# Changing a minibinder at the surface of a glutaredoxin domain

The target was a glutaredoxin domain-containing protein from Arcella intermedia.

Target sequence: MTSPDSFIQETLNAHPVVVFSKSWCGYCTRVKGLFTKIGVTYHDVDLEKVSNGSGIQQTLKKMTGQSTVPSVWIGKKFVGGCDDTHRLHSNGKLKELLQNAQVSSNL

Starting design, a 90-residue minibinder: SFTAEDLLRELRKVLDPEMVREMRRFFERMHRGEDSDEIKRDMARALSRLSRSELRRLRRLLRELRERVRGDELLSGIVDFVISVINSLQ

A model of the two together, with the target as the first chain:
């Protein structure tokens, strides 16, 4: 039996880029589109499909202060939501985070 | 092709204007990625005000629309979510 905290830690340990998301979330679609556009491989965790997705989202809220999806993580560090990720892209800092996590991109 | 505004326009066929306005607000919360259980609880409360015949017509419409939005992950997700809420009222 895996707690939300254990699930999150295991997921972040296994994948350098993680997006916690929901299929009907428009901002989730947008940030995934950004990663695809810049050639970044990401691990998508659909909170509507995993066991206890609400518990995971509540735990992400406790960890980060952000209550919504997408919840974007690079190199085990919380990046933020869709707007936060796009802002980092526009100012060049997303490239730095990806490089520090040894993630390939078209940037 | 078929958009979220088209979905709301179709809902007007079976829902009064105030309920369509409430559904628009639920779809906005979904778009923003709010917690699913909170949205489901609030939507179930709103939809519980419909008669059995209104719920049957709404479910029937959504099942028809599911085929039209096949291939659109976002719209399919919205349609499936609302159907699941309606089913939970039984």
């Amino acid at each position: 039996m895996t707690s939300p905290d254990s699930f999150i830690q295991e997921t972040l340990n296994a994948h350098p880029v993680v997006v916690f998301s929901k299929s009907w979330c428009g901002y989730c679609t947008r940030v995934k589109g950004l990663f695809t556009k810049i050639g970044v491989t990401y691990h998508d965790v659909d909170l509507e499909k995993v066991s206890n997705g609400s518990g995971i989202q509540q735990t992400l809220k406790k960890m980060t202060g952000q209550s919504t999806v997408p919840s974007v993580w690079i190199g085990k560090k919380f990046v933020g939501g869709c707007d936060d990720t796009h802002r980092l892209h526009s100012n060049g800092k997303l490239k730095e985070l990806l490089q520090n996590a040894q993630v390939s991109s078209n940037l | 092709s078929f958009t979220a505004e088209d979905l709301l326009r179709e809902l007007r066929k079976v829902l009064d204007p105030e309920m369509v306005r409430e559904m628009r607000r639920f779809f906005e919360r979904m778009h923003r990625g709010e917690d699913s259980d909170e949205i489901k609880r609030d939507m179930a409360r709103a939809l519980s005000r419909l008669s059995r015949s209104e719920l049957r017509r709404l479910r029937r419409l959504l099942r028809e629309l599911r085929e039209r939005v096949r291939g659109d992950e976002l719209l399919s997700g919205i349609v499936d979510f609302v159907i699941s809420v309606i089913n939970s009222l039984q």

All structures and outcomes here were computed, and none rests on experiment.

## Round 1: M30L and D35E

All told, the M30L/D35E variant was predicted to bind much more weakly than the starting design. The binder's M30, in helix 2, had rested against target W24, and its loop residue D35 had hydrogen-bonded to target S54. Leucine branches where methionine is slender, and glutamate holds its acid group farther out. Either could have spoiled the fit, but the variant could not be placed reliably on the target. The starting design remained the working design.

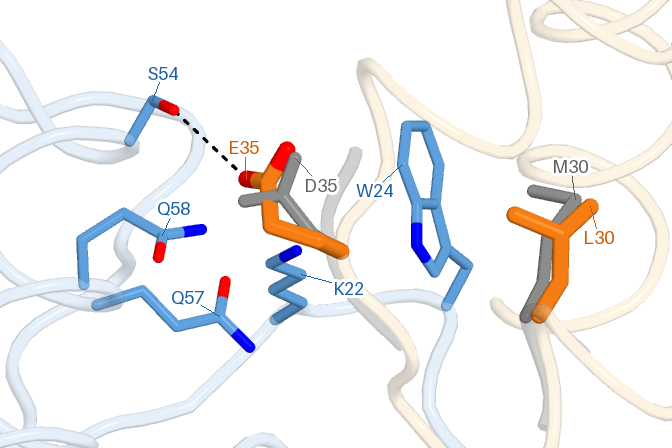
D35E and M30L with target K22, W24, S54, Q57 and Q58; old side chains are gray, new ones orange and target residues blue. Here and below, any dashes link polar atoms that lie close in one sampled model; the text counts only contacts that most of the models share.

## Round 2: H31M and R32W

For H31M with R32W, the predicted verdict was a severely impaired binder. In helix 2, H31 had lain against target G26 and Y27 and formed main-chain hydrogen bonds with them, while R32 had only grazed target C25, Y27, T68 and V69. Two hydrophobic side chains, one very bulky, may have crowded this close approach of the backbones. No dependable model of the complex emerged, and both changes were dropped.

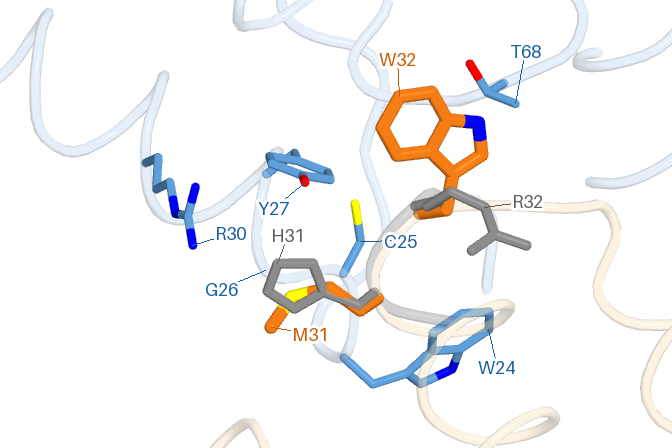
H31M and R32W with target W24, C25, G26, Y27, R30 and T68.

## Round 3: H31Q and S36A

With H31Q and S36A, the modelled interaction lost much of the working design's strength. The binder's S36, in helix 3, had hydrogen-bonded to target K22 and E48 and touched W24. Alanine lacks the hydroxyl for such bonds, and glutamine replaced the ring that had rested on target G26 and Y27. The binding position became uncertain, and neither change could be singled out or was kept.

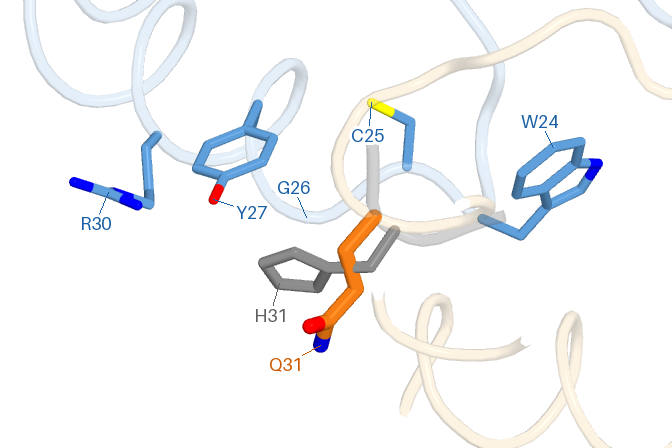
H31Q with target W24, C25, G26, Y27 and R30.

## Round 4: R32V and L74D

Given R32V and L74D, the variant was expected to fall far short of the working design. The binder's L74, in helix 5, had leaned on target W24, whereas R32 had made only glancing contact. Aspartate is costly to strip of water beside an aromatic ring, and valine is a poor helix former, so either might have contributed. No trustworthy arrangement was found, and the pair was discarded.

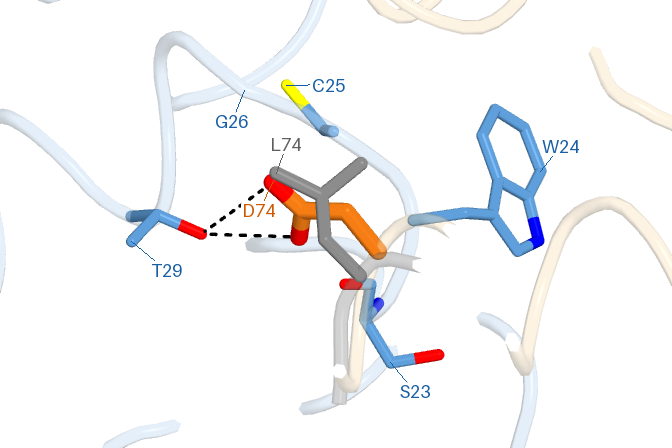
L74D with target S23, W24, C25, G26 and T29.

## Round 5: F2K and H31N

Overall, the F2K/H31N variant was predicted to bind more strongly. The binder's N31 preserved the main-chain hydrogen bonds with target G26 and Y27, and exchanged the histidine's packing for a side-chain hydrogen bond to the backbone of G26. Glycine leaves its backbone accessible, which suits a short amide. Elsewhere, binder L74 gained contact with G26, and S36 stopped packing against W24.

Position 2, in helix 1, made no lasting target contact as either residue. H31N was thus the likelier source of the gain, although it was not tested alone. Both changes entered the working design.

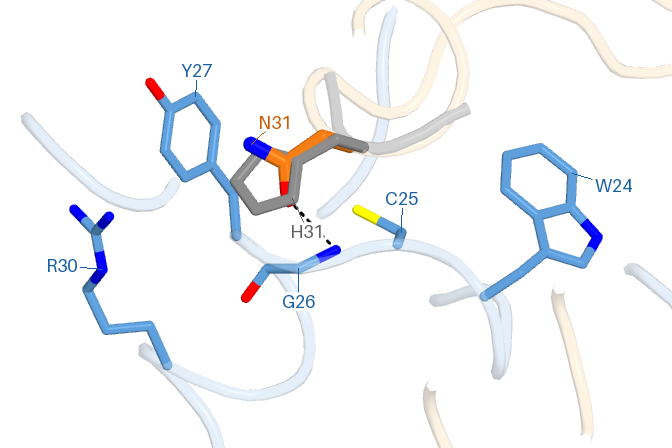
H31N with target W24, C25, G26, Y27 and R30.

## Round 6: R32M and S36Y

The computed verdict on R32M with S36Y was a greatly impaired binder. In the working design, R32 now lay against target Y27, and S36 still bonded to target K22 and E48. Tyrosine carries its hydroxyl at the end of a large ring, probably too far out to stand in for serine, while methionine removed the charge beside Y27. With no reliable complex, the cause stayed open. Neither change was retained.

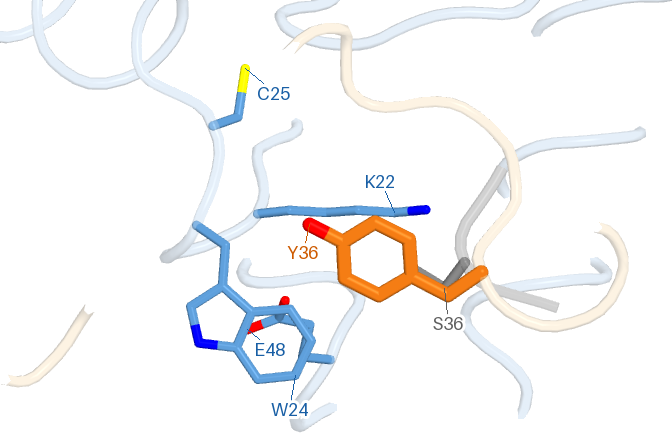
S36Y with target K22, W24, C25 and E48.

## Round 7: E34D and L74V

With E34D and L74V, the predicted interaction was far weaker than the working design's. The binder's loop residue 34 kept its hydrogen bond to target K22, a bond made through its own backbone. L74 had spanned target W24, C25 and G26, but the shorter valine reached only W24, and binder I39 also lost contact with that tryptophan. Thinner packing was a plausible explanation, and the working design stood.

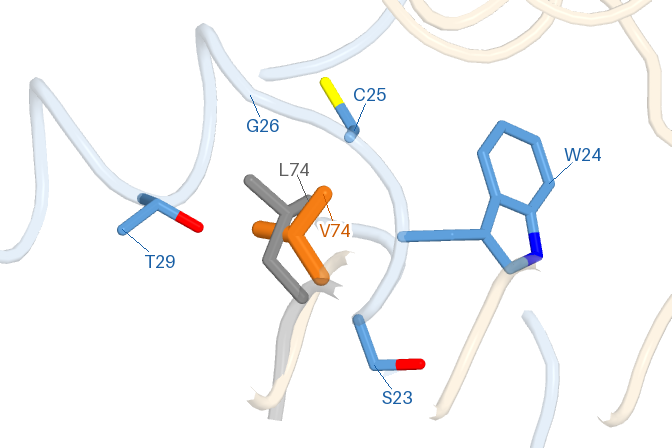
L74V with target S23, W24, C25, G26 and T29.

## Round 8: R32F and D35L

Carrying R32F and D35L, the variant was expected to trail the working design by a wide margin. The binder's F32 rested on target Y27, as arginine had. L35 settled against target Q57, where aspartate had merely brushed K22, S54 and Q57. However, binder N31 lost its main-chain hydrogen bond with target G26. The added hydrophobic contact may have come at the cost of backbone alignment, and the changes were set aside.

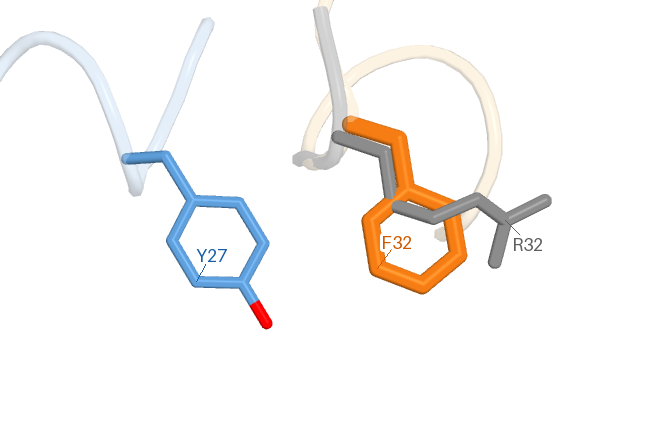
R32F with target Y27.

## Round 9: N31S and L74I

Taken together, N31S and L74I were predicted to weaken binding greatly. The binder's S31 only skimmed target C25, G26 and Y27, without the hydrogen bonds that N31 had made. I74 touched target W24 but no longer C25 or G26, and binder I39 lost its contact with W24. Serine may have been too short to anchor helix 2, while isoleucine, though equal to leucine in size, branches nearer the backbone. Neither was adopted.

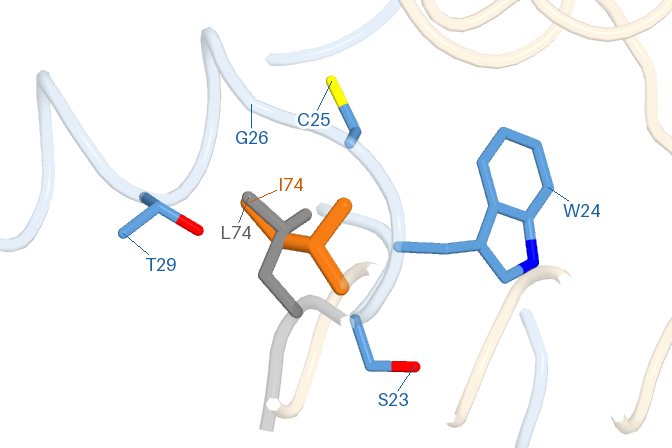
L74I with target S23, W24, C25, G26 and T29.

## Round 10: I39V and L74I

For I39V with L74I, the prediction was a badly impaired binder. In helix 3, I39 had rested on target W24, but the smaller valine made no stable contact. I74 again met only W24, and binder N31 lost its main-chain bond with target Y27. The recurring loss of C25 and G26 suggested that branching close to the backbone limited the reach of position 74. The working design was unchanged.

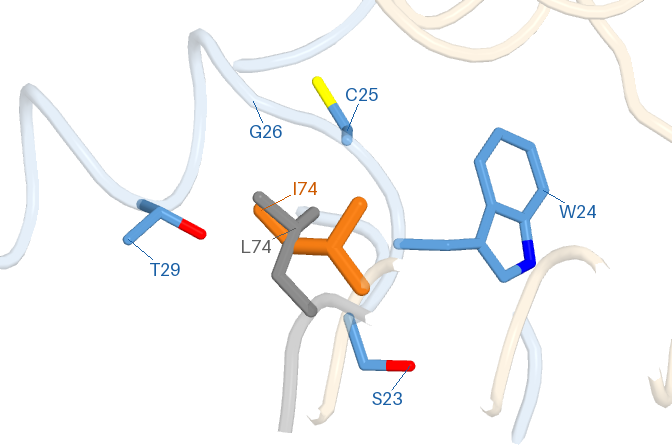
L74I with target S23, W24, C25, G26 and T29.

## Round 11: D35W and L74A

The interaction computed for D35W with L74A lost a great deal of strength. Alanine removed most of the binder side chain that had covered target W24, C25 and G26. Tryptophan put a large ring at loop position 35, which had sat lightly beside target K22, S54 and Q57. A gap, crowding or both could have explained why no credible docking was obtained. Both changes were dropped.

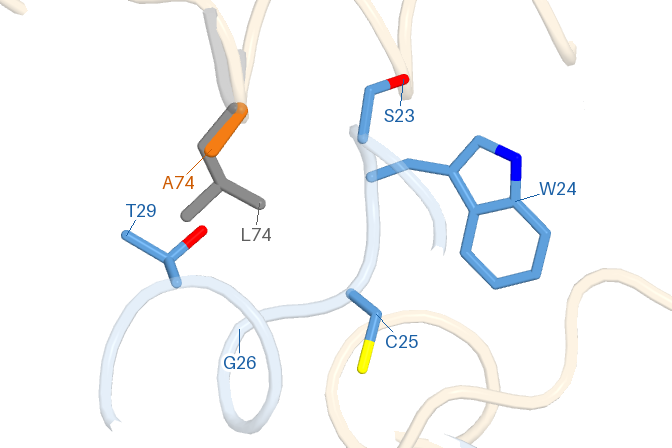
L74A, with the variant overlaid on the earlier design's pose, beside target S23, W24, C25, G26 and T29.

## Round 12: R49K and G77S

Given R49K and G77S, the variant was expected to surpass the working design. In helix 5, G77 had scarcely reached target S23 and W24. Serine packed against both and hydrogen-bonded to S23, although binder L74 gave up its contact with C25. A small polar side chain apparently filled space that glycine had left empty. Position 49, in helix 3, had no consistent target contact before or after, so G77S was the more probable contributor. Both changes were carried forward.

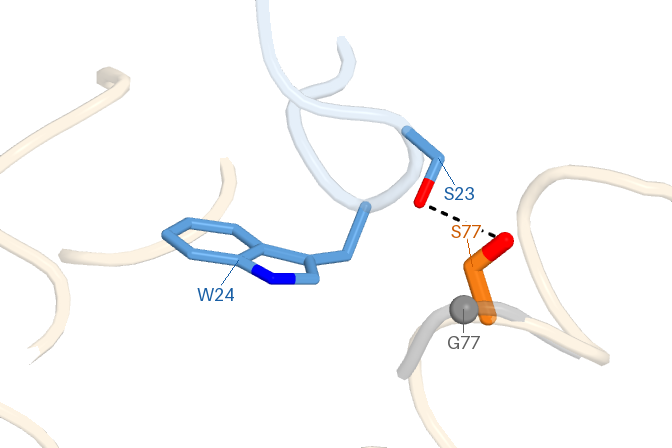
G77S with target S23 and W24.

## Round 13: D35E and L74F

All told, the D35E/L74F variant was predicted to bind far more weakly. The binder's D35 had regained its hydrogen bond to target S54 in the working design, but glutamate only brushed that area. F74 kept leucine's contacts with target W24 and G26, and binder S77 gained a bond to the W24 backbone. Against this, binder D37 lost its bond to S54 and I39 came away from W24. The larger side chains may have shifted the loop and helix 3, and neither was kept.

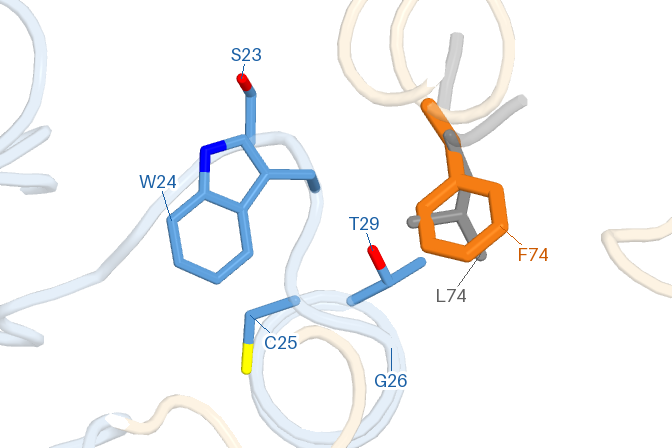
L74F with target S23, W24, C25, G26 and T29.

## Round 14: K13R and I78Q

For K13R with I78Q, the predicted verdict was an improved binder. In helix 5, I78 had packed against target W24. Glutamine maintained that packing and added a hydrogen bond to the tryptophan's backbone, combining a nonpolar stem with a polar tip. Binder N31 also gained packing with target G26, and L74 recovered C25, while D37 lost its bond to S54. Position 13, in helix 1, never held a target contact, which pointed to I78Q without isolating it. Both changes joined the working design.

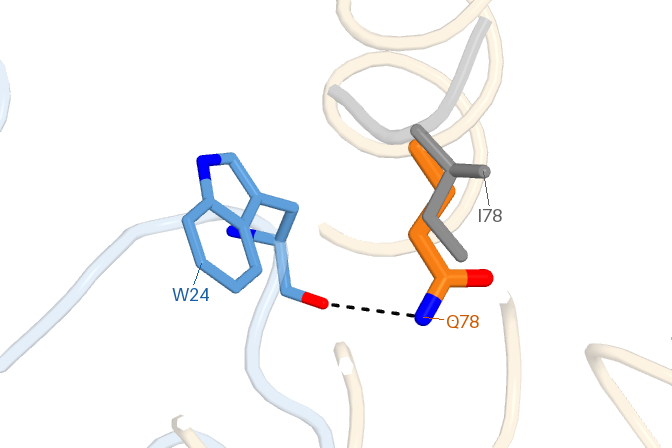
I78Q with target W24.

## Round 15: E34N and I39A

With E34N and I39A, the modelled interaction fell well below the working design's strength. The binder's E34 had bonded through its backbone to target K22, whereas N34 only grazed W24 and T68. Asparagine has the same backbone atoms, so the loop had probably moved. A39, like valine earlier, failed to hold the contact that isoleucine made with target W24. The pair was discarded.

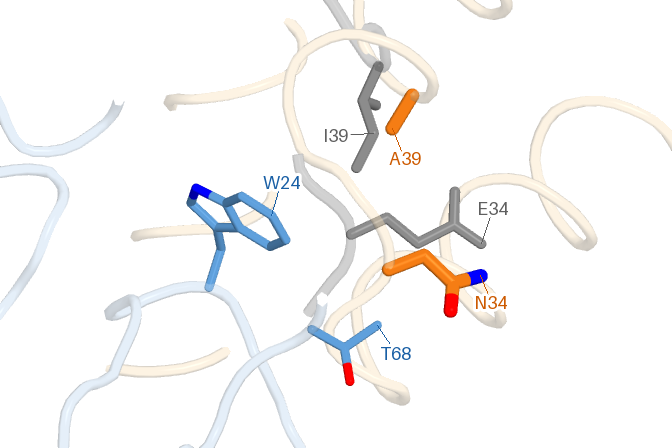
E34N and I39A with target W24 and T68.

## Round 16: R32L and F81I

Given R32L and F81I, the variant was expected to fall far behind the working design. The binder's L32 packed against target Y27, which arginine was by then touching only lightly. In helix 5, I81 still met target W24, as phenylalanine had, but binder S77 lost its hydrogen bond and packing with target S23. Removing the aromatic ring may have altered how that helix sat. Neither change was retained.

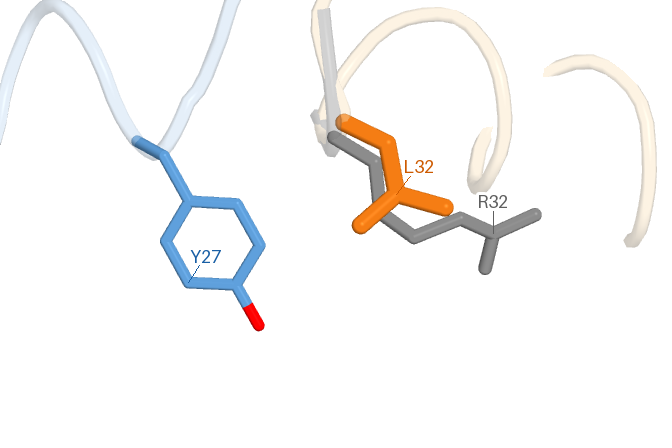
R32L with target Y27.

## What the predictions favored

The best design came from round 14 and carried F2K, K13R, H31N, R49K, G77S and I78Q. It was predicted to bind far better than the starting design, and its interface was modelled with confidence.

Final sequence: SKTAEDLLRELRRVLDPEMVREMRRFFERMNRGEDSDEIKRDMARALSKLSRSELRRLRRLLRELRERVRGDELLSSQVDFVISVINSLQ

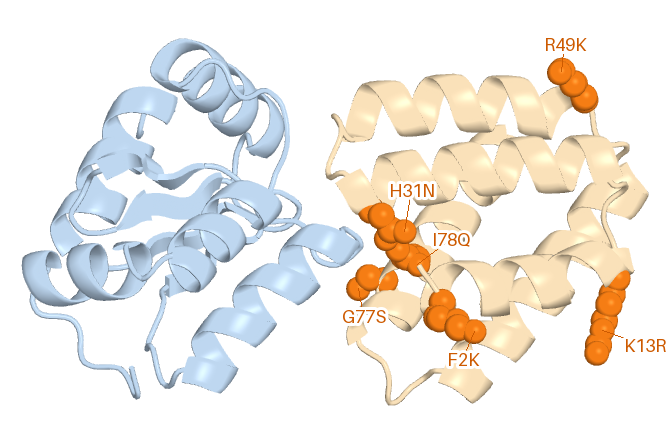
The whole final complex, with the target pale blue, the binder pale orange and side chains that differ from the start as orange spheres.

The predictions favored a binder that enclosed target W24 and hydrogen-bonded to the backbone around it. Binder M30, I39, L74 and F81 supplied the hydrophobic enclosure, with leucine at 74 extending across target C25 and G26. At its rim, the models preferred polar side chains of suitable reach: asparagine at 31 for the G26 backbone, serine at 36 for K22 and E48, serine at 77 for S23, and glutamine at 78 for the W24 backbone. The binder's main chain also mattered, linking N31 to target Y27, G33 to Q57 and V69, and E34 to K22.

The predictions argued against shortening I39, replacing L74 with smaller, charged, aromatic or beta-branched residues, putting hydrophobic residues at 32, enlarging D35, and altering M30, E34, S36 or F81 in the ways tried. Because every change came paired with another, these cautions belong most firmly to the combinations tested. The favored variants added a well-placed hydrogen bond while leaving the hydrophobic side chains at 30, 39, 74 and 81 in place.